Engineer: The target is the E3 ubiquitin-protein ligase BRE1A: GPLGSDEILMEEIKDYKARLTCPCCNMRKKDAVLTKCFHVFCFECVKTRYDTRQRKCPKCNAAFGANDFHRIYIG

The starting nanobody, numbered sequentially like the target: EVQLVESGGGLVQAGDSLRLSCTASGRISSDAIMAWFRQAPGKEREFVSVISRLLHFTDYADSVRGRFSISADSAKNTVYLQMNSLKPEDTAVYYCAVLLDFDRGGGTESDGWDHWGQGTQVTVSS

Structure prediction before any mutation:
Amino acid sequence: GPLGSDEILMEEIKDYKARLTCPCCNMRKKDAVLTKCFHVFCFECVKTRYDTRQRKCPKCNAAFGANDFHRIYIG
Amino acid sequence: EVQLVESGGGLVQAGDSLRLSCTASGRISSDAIMAWFRQAPGKEREFVSVISRLLHFTDYADSVRGRFSISADSAKNTVYLQMNSLKPEDTAVYYCAVLLDFDRGGGTESDGWDHWGQGTQVTVSS
Repeated sequence: GPLGSDEILMEEIKDYKARLTCPCCNMRKKDAVLTKCFHVFCFECVKTRYDTRQRKCPKCNAAFGANDFHRIYIG
Repeated sequence: EVQLVESGGGLVQAGDSLRLSCTASGRISSDAIMAWFRQAPGKEREFVSVISRLLHFTDYADSVRGRFSISADSAKNTVYLQMNSLKPEDTAVYYCAVLLDFDRGGGTESDGWDHWGQGTQVTVSS
């Protein structure tokens, strides 16, 4: 079928896009991991939280320190 | 429906090396995170090492960093733990675990992992 095919395929694409997008900002792609809980966000959101001393995982509230996050490459 | 089978354990002397294998019997997507944990007699199960191909990420417990190395062979659905410079303190049952969806998070705590192998015994004599 054409690009943007039936409703089922479009919903699957939407789900994949949401899965790869940072749940904190809803804008940037996931490219950082918190190594205490393995939850994934964009690096900017994690770094900003670290720098502003809001050092808890946005999803599960586990504490993280300077050595508990780093960049990843999905894909 | 995913089953994990560990192998490669045994009795060795301090300073020796062993390589453990964990083979998955079901389909494991690149999304999955795989880990090794261990449990010594009278102790709680503790994190050893983790690998994710999708996240291009490995990590290790401090007690094994520099001595153990985790790797994967996706063609064989197998994860390896190379254990060098073994110490009596490494004596434990070693378990392989999988977290099928990286978004759920498993962490270095043993709870939250989806499937576990039955374990393989490693005994390091002094």

Analyst: All structures and binding outcomes here are predictions, with no measurements behind them.

Engineer: In the binder, Asp31 of CDR1 forms a salt bridge with target Arg19, Leu54 of CDR2 rests on target Ile74 and Gly75, and Gly107 and Thr108 of CDR3 skim target Lys36 and Phe38. Do D31N, L54E, G107H and T108S together help, hurt or neither?

Analyst: They are predicted to hurt, leaving no reliable pose. Losing a charge pair and putting glutamate against a nonpolar patch could both contribute.

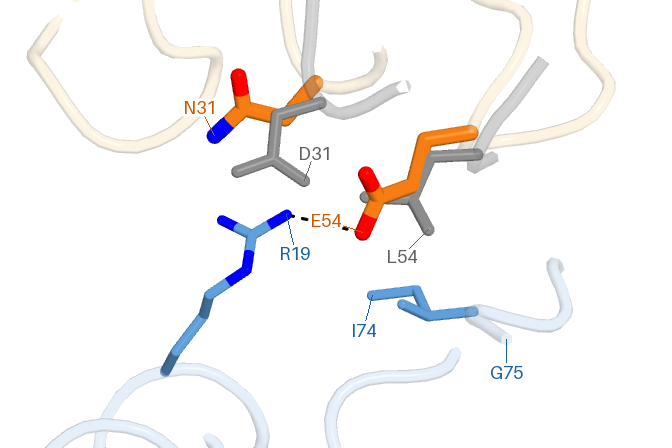
L54E and D31N near target Arg19, Ile74 and Gly75, with old side chains gray, new ones orange and target residues blue. Throughout, dashed lines are the polar contacts of just the one model drawn; a bond that most other predictions lack is treated as absent in the text.

Engineer: Binder Leu55 sits against target Val40, Ile72 and Ile74. Will L55S bind worse?

Analyst: Yes, worse in the prediction, with no dependable placement. Serine is probably too small and polar for that hydrophobic patch.

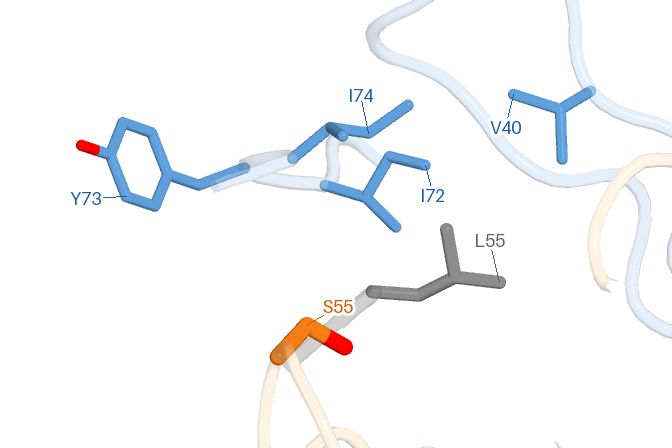
L55S laid onto the earlier pose, with target Val40, Ile72, Tyr73 and Ile74.

Engineer: Binder Asp59 grazes target Thr35. What is the expected effect of D59S?

Analyst: Essentially none. Serine grazes Thr35 too, so the charge seems dispensable. The parent sequence stays.

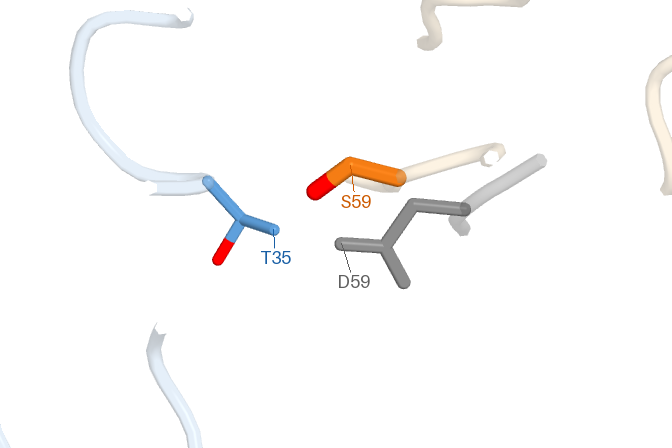
D59S beside target Thr35.

Engineer: Back to binder Leu54, on target Ile74 and Gly75. How do you rate L54F?

Analyst: It is predicted to help, and enters the parent sequence. Phenylalanine keeps those contacts, reaches target Leu20 and makes a backbone hydrogen bond with Gly75, whose backbone also bonds to binder His56. The larger ring probably covers this nonpolar surface more fully.

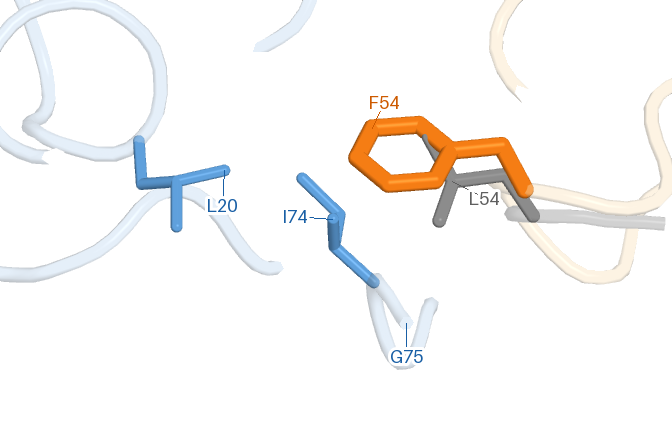
L54F with target Leu20, Ile74 and Gly75.

Engineer: In CDR3, Phe102 touches target Val40, Asp103 pairs with target Lys30 and hydrogen-bonds to Lys59, and Arg104 and Gly107 make backbone hydrogen bonds to target His39 and Cys37. Will F102L, D103W, R104K and G107N together weaken binding?

Analyst: Yes, the prediction is far worse, without a credible pose. Tryptophan cannot replace the salt bridge, though any of these mutations could share the blame.

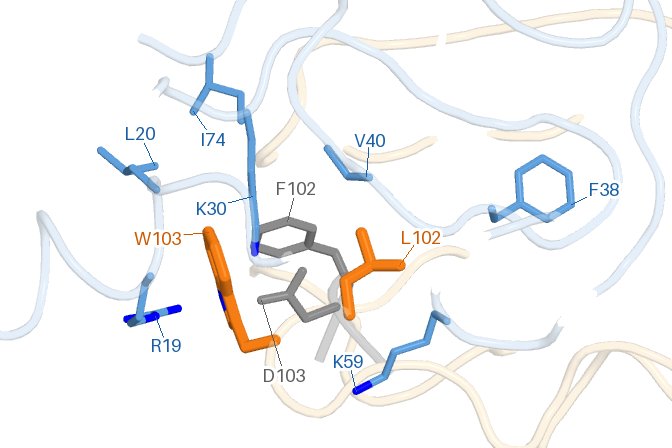
D103W and F102L near target Lys30, Val40 and Lys59.

Engineer: In CDR2, Phe54 covers target Leu20, Ile74 and Gly75, Leu55 meets target Val40, Ile72 and Ile74, and His56 lies on target Tyr73 and bonds to Gly75. What should F54L, L55I and H56G do?

Analyst: They are expected to diminish binding greatly, and no pose is convincing. Removing both rings while reshaping residue 55 plausibly undoes the loop's fit.

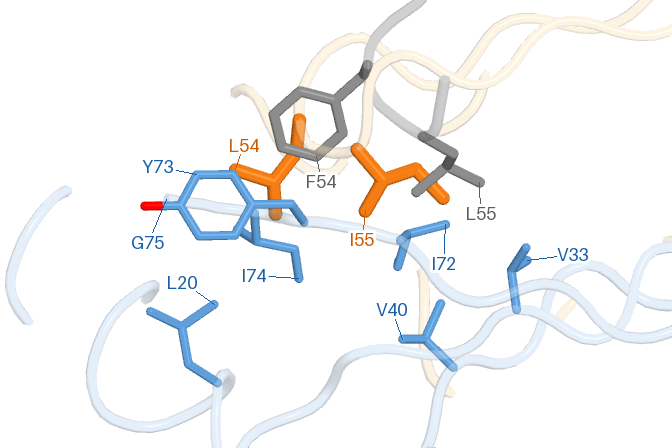
L55I and F54L near target Leu20, Val40, Ile72 and Ile74.

Engineer: Binder Ile33 brushes target Phe38, His56 engages target Tyr73 and Gly75, and Arg104 bonds to target His39. Rate I33V, H56G and R104L.

Analyst: They are predicted to hurt, with no trustworthy placement. Glycine would forfeit histidine's packing, but its effect is not isolated.

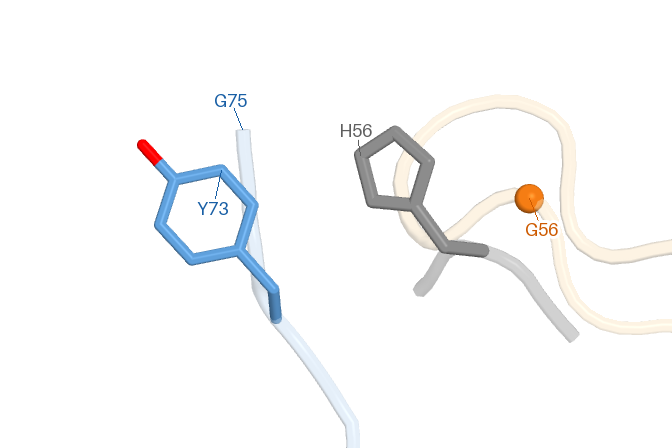
H56G laid onto the earlier pose, with target Tyr73 and Gly75.

Engineer: Binder Phe102, Asp103, Arg104 and Gly107 still meet target Val40, Lys30 and Lys59, His39, and Cys37, respectively. Is a variant with F102Y, D103Y, R104Y and G107I going to bind worse?

Analyst: Yes, far worse as modelled, and its pose is uncertain. Losing the acid and crowding the glycine position are both plausible causes.

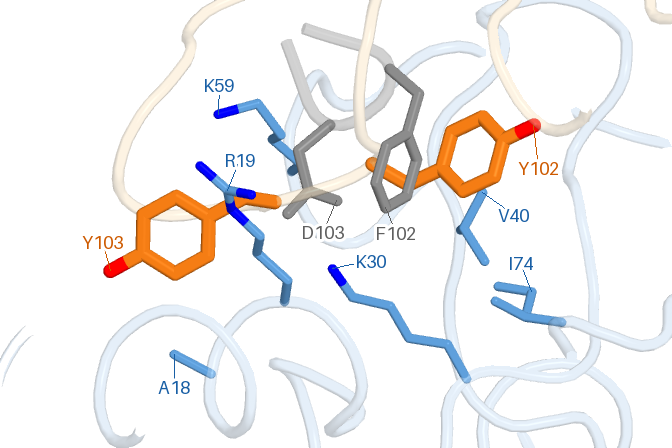
F102Y and D103Y near target Arg19, Lys30, Val40 and Lys59.

Engineer: Binder Thr108 shares a backbone hydrogen bond with target Lys36. What do you expect from T108W?

Analyst: Much weaker predicted binding, with no settled pose. The indole may be too bulky where the backbones approach.

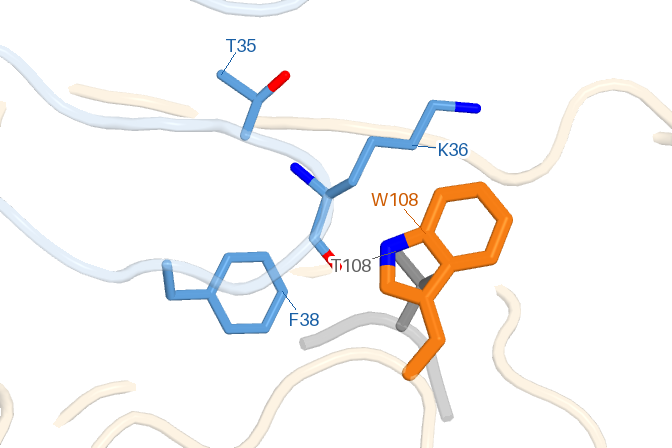
T108W near target Thr35, Lys36 and Phe38.

Engineer: Binder Phe102 rests on target Val40. Does F102W help, hurt or neither?

Analyst: It is predicted to help and is carried forward. Tryptophan contacts target Arg19, Leu20, Lys30 and Ile74 as well as Val40. That broader packing apparently outweighs the loss of binder Asp31's salt bridge to Arg19.

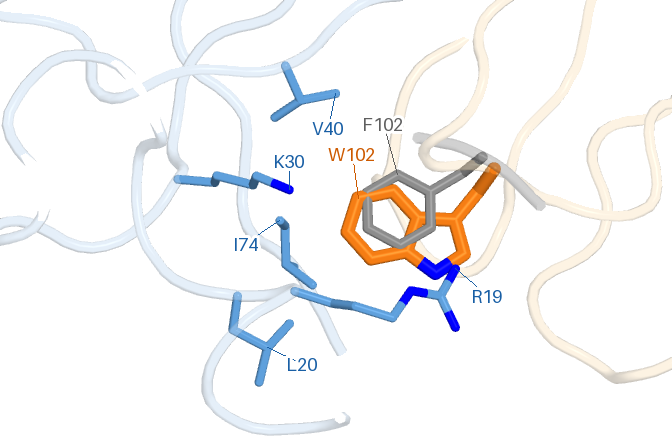
F102W with target Arg19, Leu20, Lys30, Val40 and Ile74.

Engineer: Binder Phe57 lies against target Val33, Phe38 and His70, Asp101 pairs with target Arg19, and Gly107 bonds to target Cys37. Will F57L, D101W and G107L bind worse?

Analyst: Yes, the prediction is much worse, with no reliable docking. An aromatic ring, a salt bridge and a glycine vanish together, so their costs cannot be separated.

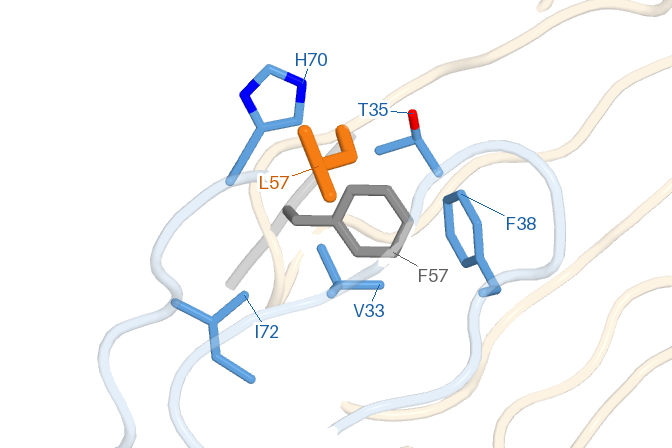
F57L near target Val33, Phe38 and His70.

Engineer: In CDR3, Leu99 makes no lasting contact, Asp103 holds target Lys30 and Lys59, and Gly106 has a backbone hydrogen bond with target Cys37. What is expected of L99D, D103E and G106P?

Analyst: They are expected to enhance binding, and all join the parent sequence. Glu103 keeps aspartate's partners and adds packing and a salt bridge with target Arg19, probably through its longer reach. Pro106 gives up the Cys37 bond and rests on target Phe38, while Asp99 makes no steady contact. Binder Asp59 now leans on target Thr35, and Trp102 leaves Arg19. No single mutation can take the credit.

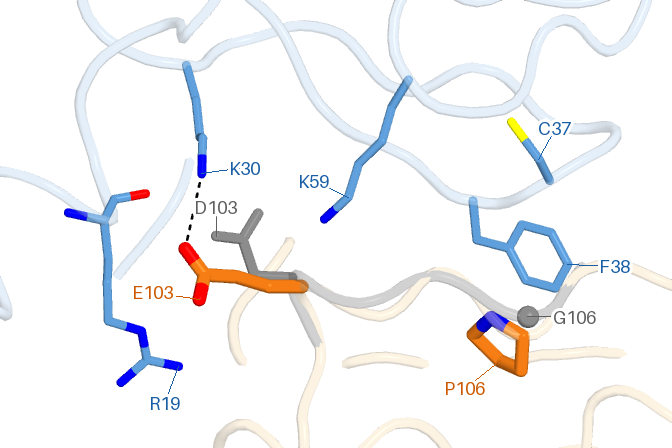
D103E and G106P with target Arg19, Lys30, Cys37, Phe38 and Lys59.

Engineer: With binder Asp59 against target Thr35, how do you rate D59T?

Analyst: Neutral in the prediction, so it is not kept. Threonine only skims target Thr35 and Phe38, again suggesting a tolerant position.

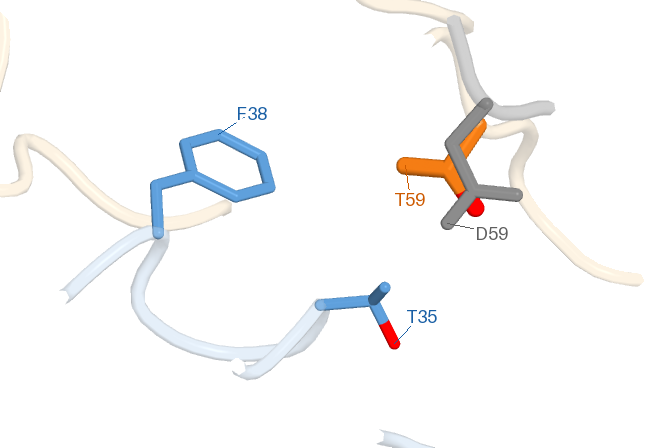
D59T beside target Thr35 and Phe38.

Engineer: Binder Gly107 has its backbone hydrogen bond with target Cys37. Will G107S bind worse?

Analyst: Yes, far worse as computed. Serine loses the bond and only brushes Cys37. The loop may need glycine's tiny size or its unusual backbone angles.

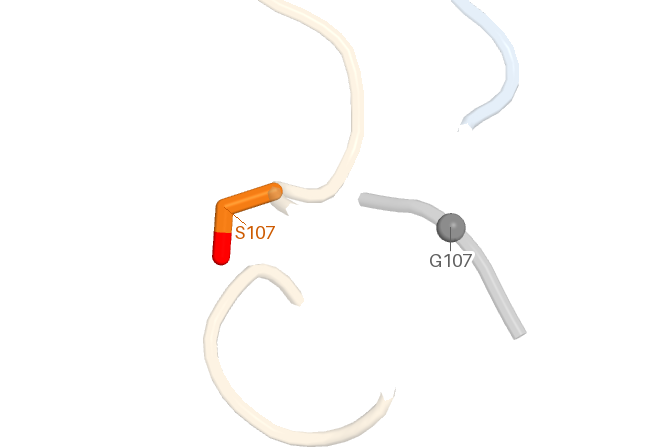
G107S with the old binder laid onto the new pose, and no target residue near enough to draw.

Engineer: What about G107P, at that same link to target Cys37?

Analyst: It is expected to diminish binding sharply, leaving no credible pose. Proline restricts the backbone and lacks an amide hydrogen, which fits the inferred need for glycine.

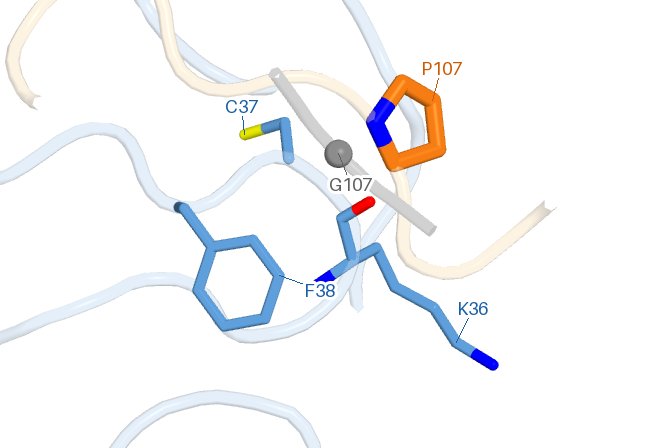
G107P near target Lys36, Cys37 and Phe38.

Engineer: Binder Asp31 now only grazes target Arg19. Rate D31S.

Analyst: Predicted neutral, and not adopted. Serine makes no lasting contact, but binder Asp101 and Glu103 probably satisfy Arg19 already.

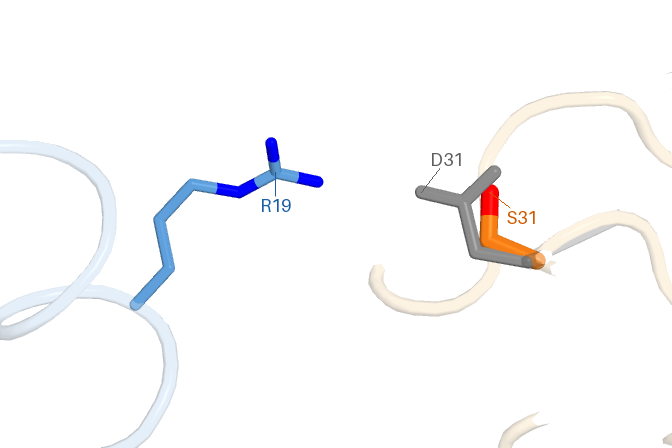
D31S near target Arg19.

Engineer: Binder Ala32 and Met34 in CDR1, Ser52 in CDR2 and Asp111 in CDR3 have no steady target contacts. Will A32S, M34T, S52A and D111S bind worse?

Analyst: No, they are predicted to bind better, and enter the parent sequence. None of the new residues holds the target either. Binder Thr108 gains packing on target Lys36, while Asp59 loses its packing on target Thr35, and Trp102 on target Leu20. These contacts do not clearly explain the gain.

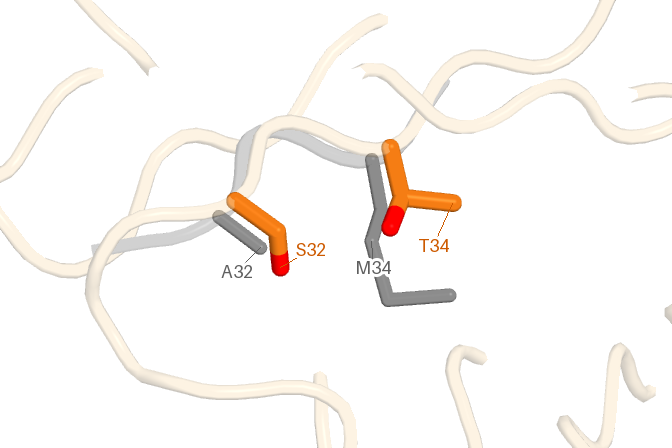
A32S and M34T, with no target residue near enough to draw.

Engineer: Binder Thr108 bonds to the backbone of target Lys36 and nestles against Lys36 and Phe38. What is the expected effect of T108I?

Analyst: Little or none, so threonine stays. Isoleucine preserves those contacts, suggesting that a compact, branched side chain suffices without the hydroxyl.

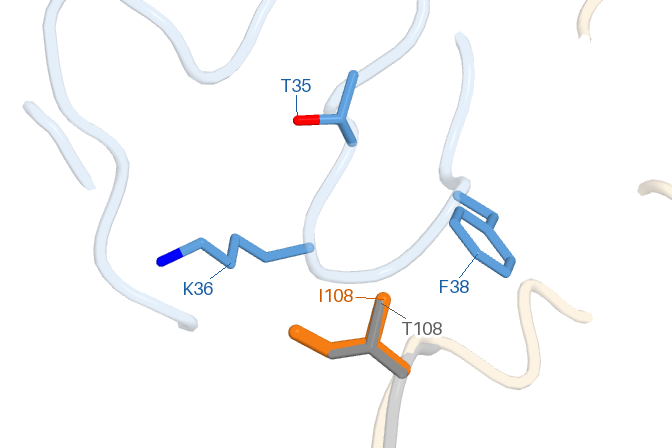
T108I with target Thr35, Lys36 and Phe38.

Engineer: Which design is best overall?

Analyst: The one combining L54F, F102W, L99D, D103E, G106P, A32S, M34T, S52A and D111S, predicted to bind far better than the start, with a confidently modelled interface: EVQLVESGGGLVQAGDSLRLSCTASGRISSDSITAWFRQAPGKEREFVSVIARFLHFTDYADSVRGRFSISADSAKNTVYLQMNSLKPEDTAVYYCAVDLDWERGPGTESSGWDHWGQGTQVTVSS

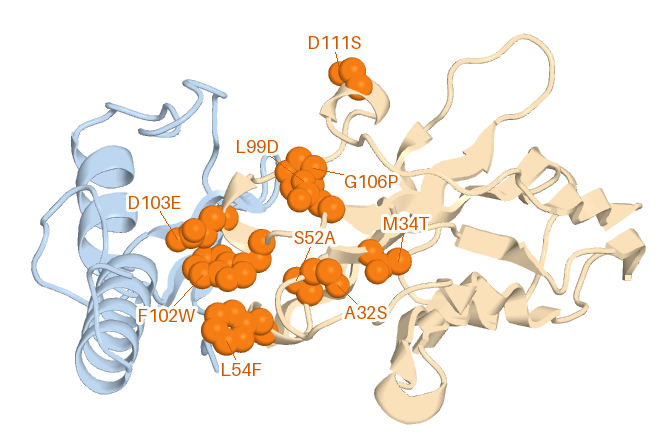
The final complex, target pale blue and binder pale orange, with side chains that differ from the start as orange spheres.

Engineer: What does this target want from a binder?

Analyst: The predictions favor large hydrophobic side chains over the target's Leu20, Val40, Ile72 and Ile74, supplied by binder Phe54, Leu55 and Trp102. Binder His56 lies along target Tyr73 and Gly75, while Phe47, Val50, Phe57, Pro106 and Trp113 surround target Phe38. Acids at binder positions 101 and 103 complement target Arg19, with Glu103 also reaching Lys30. Binder Arg104, Gly107 and Thr108 provide backbone hydrogen bonds to target His39, Cys37 and Lys36.

Binder positions 31 and 59 tolerate the small polar replacements tried. The predictions argue against a small polar residue at 55, tryptophan at 108 and replacing Gly107. Removing the CDR3 acids or CDR2 rings also looks risky, though that evidence comes only from combined mutations.